# Nanobody edits against a Bosea ClpX-type ZB domain-containing protein

Target, the ClpX-type ZB domain-containing protein from Bosea: MSSHLVRCATHGSDTAAFVCSHLVETLRDGEARGVFWSRDHDGCINAYCSRCADAIDDNGGELTSDIETKFDIQLICEACFTKIAHSNGLREFN

Starting nanobody, numbered sequentially along the chain: EVQLVESGGGLVQAGGSLRLSCAASGSSVSSHFAGWYRQAPGKQRVVVASINSGGKTYYSNSVKGRFTISRDNAKNTVYLQMNSLKPEDTAVYYCWLKLLFMSSYWGQGTQVTVSS

Computed backbone of the complex, before any changes:
Amino acid sequence: MSSHLVRCATHGSDTAAFVCSHLVETLRDGEARGVFWSRDHDGCINAYCSRCADAIDDNGGELTSDIETKFDIQLICEACFTKIAHSNGLREFN
Amino acid sequence: EVQLVESGGGLVQAGGSLRLSCAASGSSVSSHFAGWYRQAPGKQRVVVASINSGGKTYYSNSVKGRFTISRDNAKNTVYLQMNSLKPEDTAVYYCWLKLLFMSSYWGQGTQVTVSS
């Protein structure tokens, strides 16, 4: 089902994940930031932190282009996202 | 309606260069995550390079140092500069635009063939 493969220096080939830059920082510092996630139609994880969720709420619940720009979305592999999820307390995330 | 049109592919000898272009309409390339994937015959489509709204780039290890992704906001266009091309770079290259939590948008692809 995956139509997006990414090459990760740590994990090899894996499914792409699109994650806000704030959550990617969890890989460096281990700090929990909250995680909101879903799989898109391509089967890829899309995820953002609680601060990004607050930005959507402050915009009346609408994710507009200017709000998305503030997320500073990064491409990582799903295995890297799994580490982020575990560090954020989603211990059963697979 | 978002549309992406790739151009710039072709036949080139090993060691040569090509510049791929992806003209977007219906959405701004500056506000979203954009990238290039490639698919060689019989293989899965894989990421080659990407650029986020903040200008941060990603390159697969096989192209790092040889390929450069960029965008021109005035022309609403994303580019892939491919230098030092190798026969293993032969593939159909697809431009791609990601709006968060929505389906990705893809171009029709442009063929790049690198002869030895």

All structures and binding outcomes described here were computed, and none was measured.

## F33W and K98T

Together, F33W in CDR1 and K98T in CDR3 hurt predicted binding. Neither this design nor the starting nanobody had a reliable modelled pose, so contacts could not explain the loss. The starting sequence remained the reference, the best design so far.

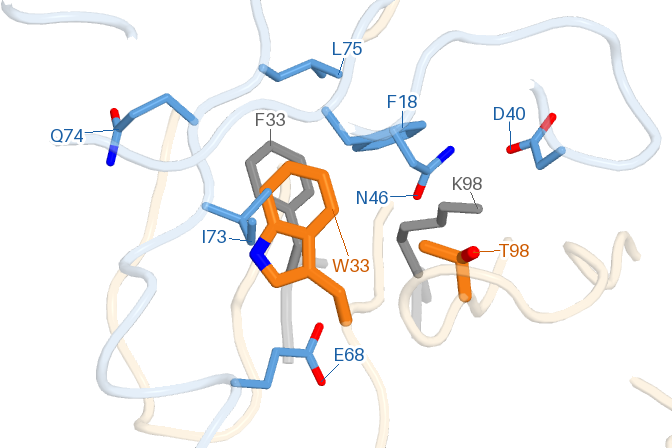
F33W and K98T with target Phe18, Asp40, Asn46 and Ile73 (in close-ups, old side chains are gray, new ones orange and target residues blue). In every panel, a dashed line is a polar contact in that particular model; the discussion ignores those that don't recur across predictions.

## F33W

With F33W alone, predicted binding also went down. The larger indole ring was therefore unfavorable even with binder Lys98 in place, although the pose was again too uncertain to show why. Phe33 was retained.

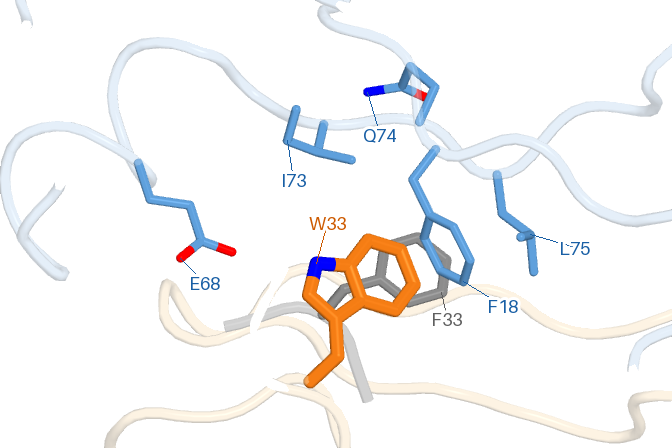
F33W with target Phe18, Glu68, Ile73 and Leu75.

## S104I

Carrying S104I in CDR3, the binder formed a predicted interaction that roughly matched that of the reference. With no dependable pose for either sequence, this exchange of a small hydroxyl for a branched hydrocarbon said little about the site. It was not kept.

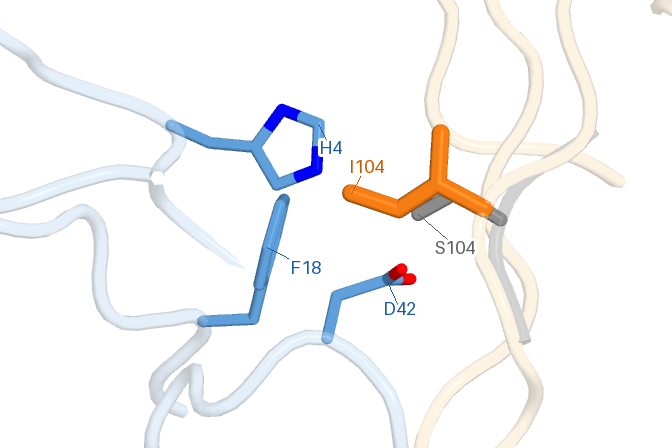
S104I with target His4, Phe18 and Asp42.

## L99K

Swapping in L99K, also in CDR3, gave a much stronger predicted binder. A well-defined pose emerged, in which binder Lys99 hydrogen-bonded to Ser65 on a target helix. A flexible, charged side chain plausibly suited this polar spot better than leucine, though that bond alone may not account for so large a gain. This design became the reference.

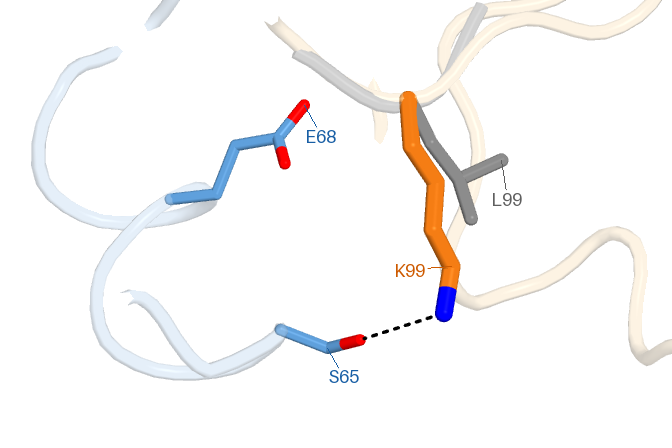
L99K with target Ser65 and Glu68.

## F101Y

Once F101Y was made in CDR3, the binder was predicted to grip the target far more loosely than the reference did. Binder Phe101 had rested against target Asn46, Tyr48 and Leu63, with a backbone hydrogen bond to Asn46. Tyrosine preserved these contacts and also reached target Ser38, while binder Arg45 gained a hydrogen bond to the backbone of target Ser2.

The added hydroxyl had no evident hydrogen-bond partner, which may have been costly, but the contacts did not explain the size of the drop. The edit was discarded.

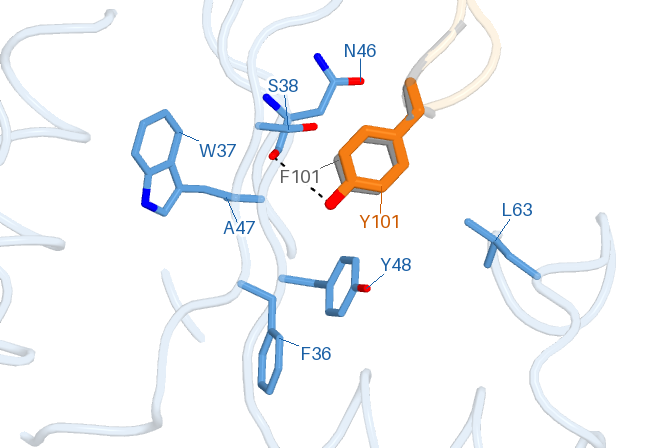
F101Y with target Ser38, Asn46, Tyr48 and Leu63.

## F33Y

In silico, the F33Y variant's affinity declined sharply relative to the reference. Binder Phe33 had lain on a hydrophobic patch formed by target Phe18, Ile73 and Leu75. Tyrosine still met Phe18 and Ile73 but traded the packing on Leu75 for a hydrogen bond to its backbone. Binder Lys56 also stopped packing against target Asp72.

Taken with the tryptophan result, this suggested a site that fitted an unsubstituted phenyl ring better than a larger or more polar one. Phe33 stayed.

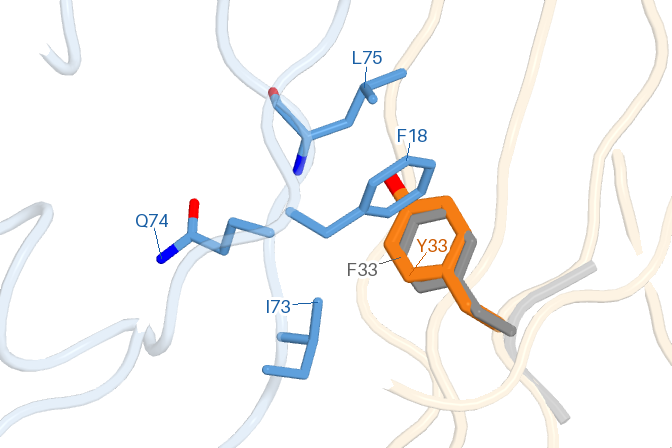
F33Y with target Phe18, Ile73 and Leu75.

## Y58R and S104D

The pairing of Y58R in CDR2 with S104D in CDR3 severely hurt predicted binding, and the pose became unreliable. In the reference, binder Tyr58 had touched target Leu75 and hydrogen-bonded to the backbone of Arg7, while binder Ser104 had hydrogen-bonded to target His4 and Asp42.

In that arrangement, the new arginine would have been near target Arg7 and the new aspartate near target Asp42. Like-charge repulsion was thus plausible at either site, but the effects could not be separated. Neither edit was kept.

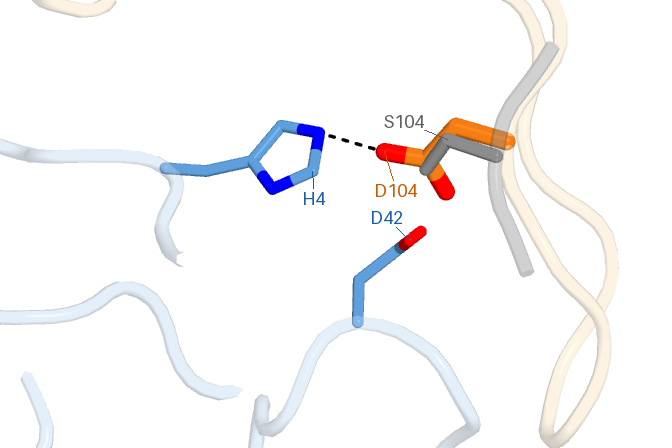
S104D with target His4 and Asp42.

## K99L and F101W

When K99L and F101W were combined, predicted binding went down. Back as leucine, binder residue 99 lost its hydrogen bond to target Ser65 and made no persistent contact. Binder Trp101 reproduced the phenylalanine's contacts with target Asn46, Tyr48 and Leu63.

Nearby, binder Lys98 exchanged a hydrogen bond to target Asn46 for a salt bridge to Asp42, and binder Leu100 shifted from Asn46 toward target Phe18. The decline was consistent with undoing L99K, but the tryptophan's own effect was not isolated. The reference was unchanged.

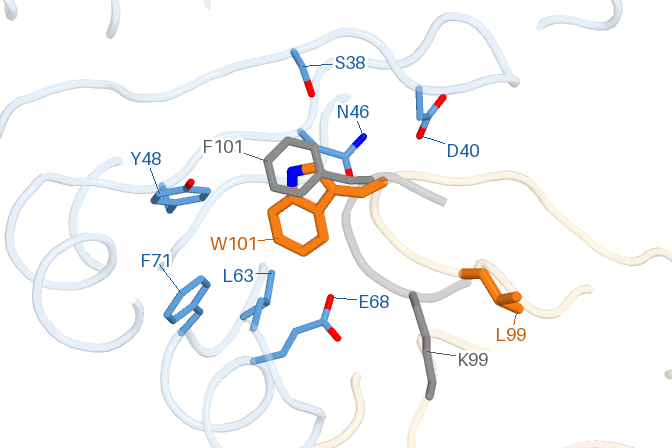
K99L and F101W with target Asn46, Tyr48, Leu63 and Glu68.

## K56R

With K56R in CDR2, the binder formed a stronger predicted interaction than the reference did. Lysine and arginine both lay against target Asp72 and Gln74 and both formed a salt bridge with Asp72, so no new partner explained the gain. The broad, planar guanidinium group may have engaged the carboxylate with better geometry. K56R joined L99K in the new reference.

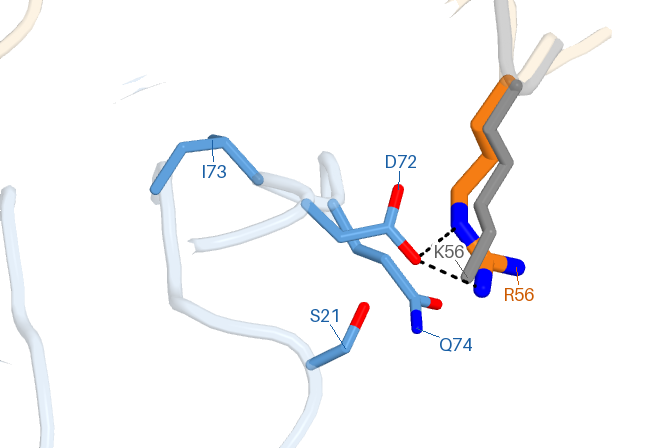
K56R with target Asp72 and Gln74.

## H32R

Substituting H32R in CDR1 left a weaker predicted binder. Neither histidine nor arginine made lasting contact with the target, so the interface offered no explanation. An indirect effect on the loop carrying binder Phe33 was possible. His32 was retained.

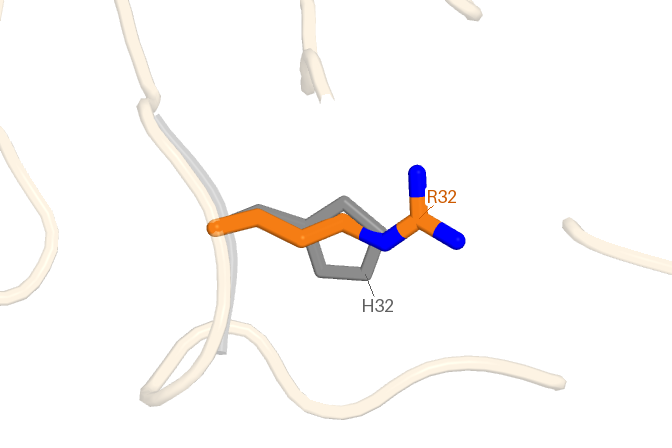
H32R, with no target residue near enough to be drawn.

## K98I and S104K

After K98I and S104K were made, the modelled grip on the target was far looser than that of the reference. Binder Lys98 had packed against target Phe18, formed a salt bridge with Asp40 and hydrogen-bonded to Asn46. Isoleucine kept only the contact with Phe18. Binder Lys104 formed salt bridges with target Asp40 and Asp42, but gave up the serine's hydrogen bonds to His4 and Asp42.

Binder Leu100 also lost its contacts with target Asn46 and Leu63 and its backbone bond to Glu68. Relocating the positive charge appeared to disturb the seating of CDR3, although neither edit could be blamed individually. Both were dropped.

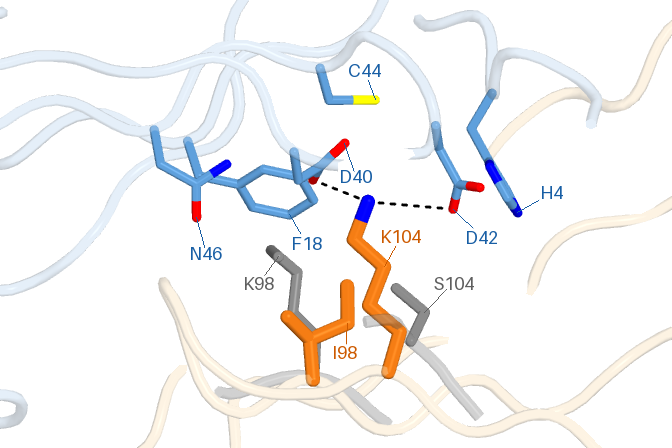
K98I and S104K with target His4, Phe18, Asp40, Asp42 and Asn46.

## G54N

The computed affinity of the G54N variant was on par with the reference. Binder Gly54, in CDR2, had only grazed target Thr69, whereas asparagine hydrogen-bonded to the Thr69 backbone and to target Asp72. Meanwhile, binder Arg56 lost its packing against Asp72, and contact with target Val6 passed from binder Val47 to Tyr58. The new bonds may have merely offset the lost packing and the cost of displacing water. Gly54 stayed.

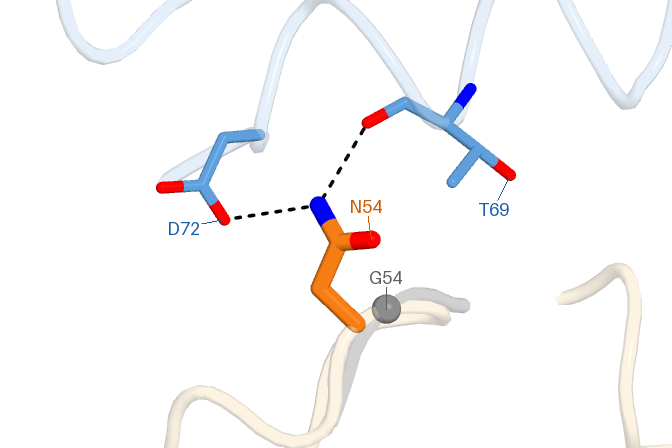
G54N with target Thr69 and Asp72.

## S53D

The S53D edit in CDR2 hurt predicted binding. Aspartate preserved the serine's hydrogen bond to target Thr69 and added packing there, but it placed a negative charge beside target Glu68. Repulsion from this acidic helix residue was the likely cause. Binder Lys98 also lost its hydrogen bond to target Asn46. The edit was not carried forward.

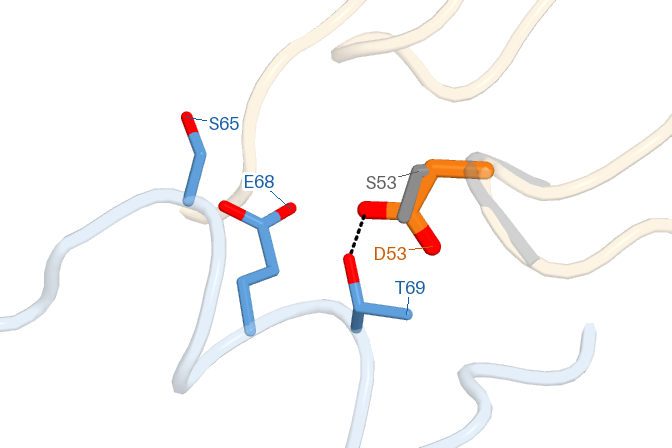
S53D with target Ser65, Glu68 and Thr69.

## R56F and L100Y

With R56F and L100Y together, predicted binding fell steeply. Binder Phe56 still touched target Gln74 but lost both the packing and the salt bridge with Asp72. In CDR3, binder Leu100 had nestled among target Asn46, Leu63, Glu68, Phe71 and Ile73. Tyrosine kept those neighbors, reached target Phe18 and Tyr48, and hydrogen-bonded to the backbone of Ala47, while binder Lys98 lost its bond to Asn46.

The wider contact did not rescue the design. The missing salt bridge, crowding by the tyrosine, or both could have been responsible, and neither edit was kept.

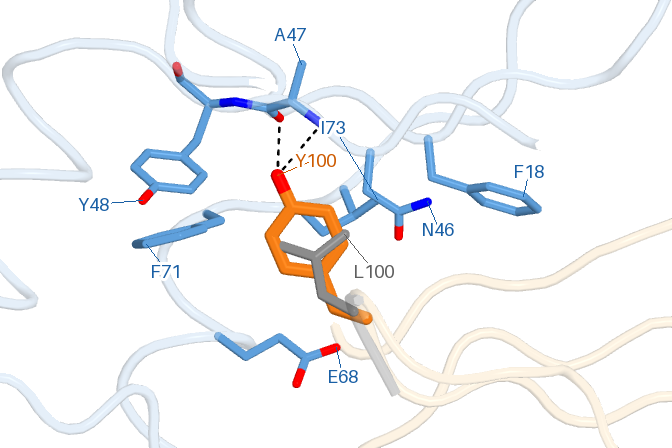
L100Y with target Phe18, Asn46, Ala47, Tyr48, Phe71 and Ile73.

## N52D

Bearing N52D in CDR2, the binder formed a far weaker predicted interaction than the reference did, and no trustworthy pose remained. Binder Asn52 had hydrogen-bonded to target Asp72 and to the backbone of Ile73. Aspartate has nearly the same shape, but it lacks the amide's hydrogen-bond donor and would have faced Asp72 with a like charge, which probably explained the loss. Asn52 was retained.

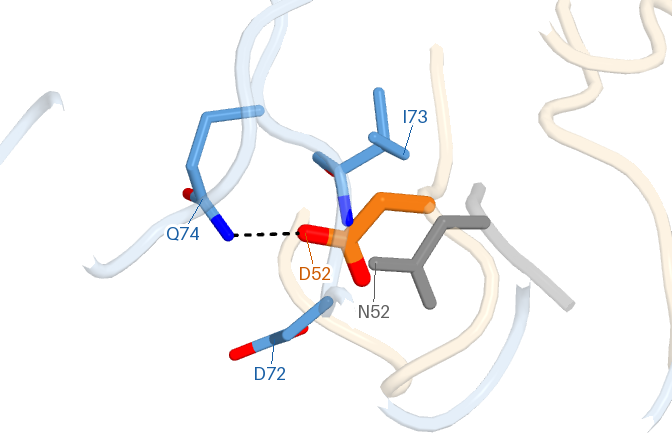
N52D with target Asp72, Ile73 and Gln74.

## S50F and Y58Q

Swapping in S50F and Y58Q, both in CDR2, produced a stronger predicted binder. Binder Ser50 had scarcely reached target Leu75, whereas phenylalanine packed against Phe18, Gln74 and Leu75. Binder Gln58 gave up the tyrosine's bond to the backbone of target Arg7, instead bonding to the backbone of Leu75 and lying against Gln74 and Leu75. Binder Phe33 and Ser53 gained contacts with target Glu68, while binder Leu100 lost touch with Leu63.

The new ring plausibly covered more of the hydrophobic patch, with the slimmer glutamine making room, but the gain could be assigned only to the pair. Both edits entered the reference.

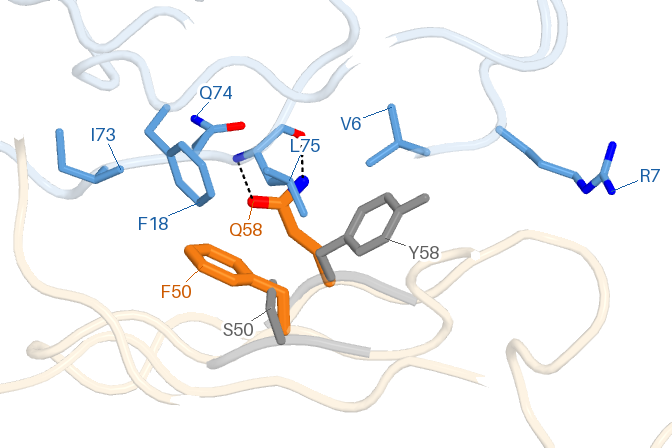
S50F and Y58Q with target Arg7, Phe18, Gln74 and Leu75.

## W96Q

Once W96Q was made at the base of CDR3, the binder was expected to hold the target about as tightly as the reference did. Binder Trp96 had packed against target His4 and Phe18, while glutamine only brushed Phe18. Binder Tyr37 and Ser104 lost their hydrogen bonds to His4, but binder Arg45 gained a backbone pairing with target Leu5, and binder Leu100 regained target Leu63. These shifts may have compensated for the missing ring. The edit was not adopted.

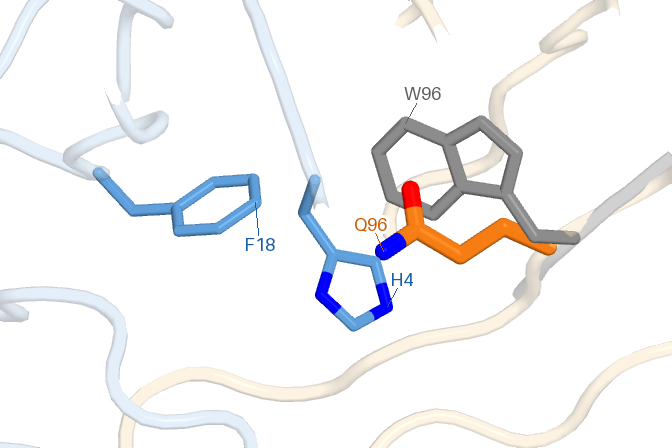
W96Q with target His4 and Phe18.

## F101R

In silico, the F101R variant's affinity was level with the reference. Arginine kept the backbone hydrogen bond to target Asn46 and the contact with Leu63, and replaced the ring's packing on Asn46 and Tyr48 with a hydrogen bond to Tyr48. Binder Leu100 again reached Leu63.

An aromatic ring was thus dispensable here, and polarity alone could not explain the earlier tyrosine result. A flexible side chain may have found a partner that the rigid phenol could not. Phe101 stayed.

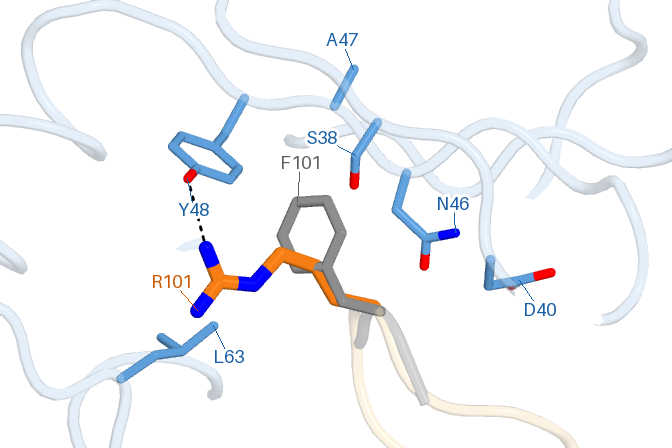
F101R with target Asn46, Tyr48 and Leu63.

## N52K

The N52K edit greatly hurt predicted binding. Lysine formed a salt bridge with target Asp72, kept the hydrogen bond to the Ile73 backbone and packed against Ile73. However, binder Phe50 lost its packing on target Phe18 and Gln74, and binder Tyr37 lost its bond to target His4.

The longer side chain may have displaced its neighbors. Since both charges fared badly at binder position 52, the site appeared to suit a compact, neutral amide. The edit was discarded.

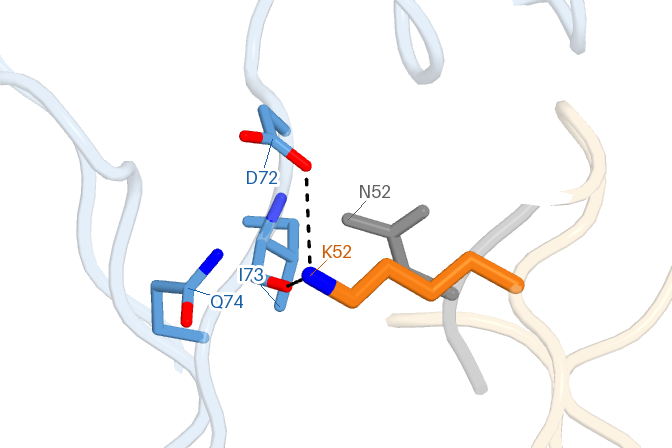
N52K with target Asp72, Ile73 and Gln74.

## The final design

The best design carried S50F, K56R, Y58Q and L99K. It was predicted to bind far better than the starting nanobody, with a confidently modelled interface.

Final sequence: EVQLVESGGGLVQAGGSLRLSCAASGSSVSSHFAGWYRQAPGKQRVVVAFINSGGRTQYSNSVKGRFTISRDNAKNTVYLQMNSLKPEDTAVYYCWLKKLFMSSYWGQGTQVTVSS

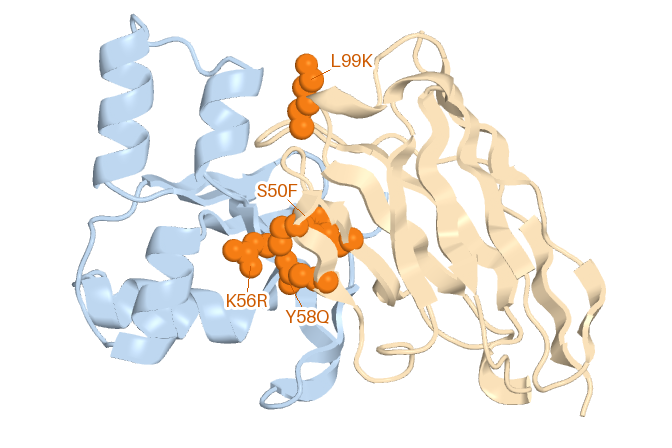
The final complex, with the target pale blue, the binder pale orange and side chains that differ from the start as orange spheres.

## What the predictions favored for this target

The predictions favored covering the hydrophobic strand residues Phe18, Ile73 and Leu75 of the target with phenylalanines at binder positions 33 and 50, the latter tested only alongside Gln58. Binder Leu100 filled the adjoining site at target Phe71 and Ile73. Binder Phe101 bonded through its backbone to target Asn46 and could be replaced by arginine. Framework residues Tyr37, Gln44, Val46, Val47 and Trp106 of the binder held the target's N-terminal segment, but were never varied.

The target's acidic residues were best met by well-placed positive or neutral polar groups. Binder Arg56 and Asn52 engaged target Asp72, binder Lys98 paired with Asp40, and binder Ser53 and Ser104 bonded to Glu68 and Asp42, respectively. Lysine was strongly favored over leucine at binder position 99, although its bond to target Ser65 was not among the final contacts.

The predictions argued against aspartate at binder positions 52 and 53, lysine at 52, arginine at 32, tyrosine at 33 or 101, and tryptophan at 33. Designs that removed the positive charge at binder position 56 or 98, or placed a charge at 104, also fared poorly, though always with a second edit present. Added hydrogen bonds and salt bridges often brought no predicted gain when existing packing was lost with them.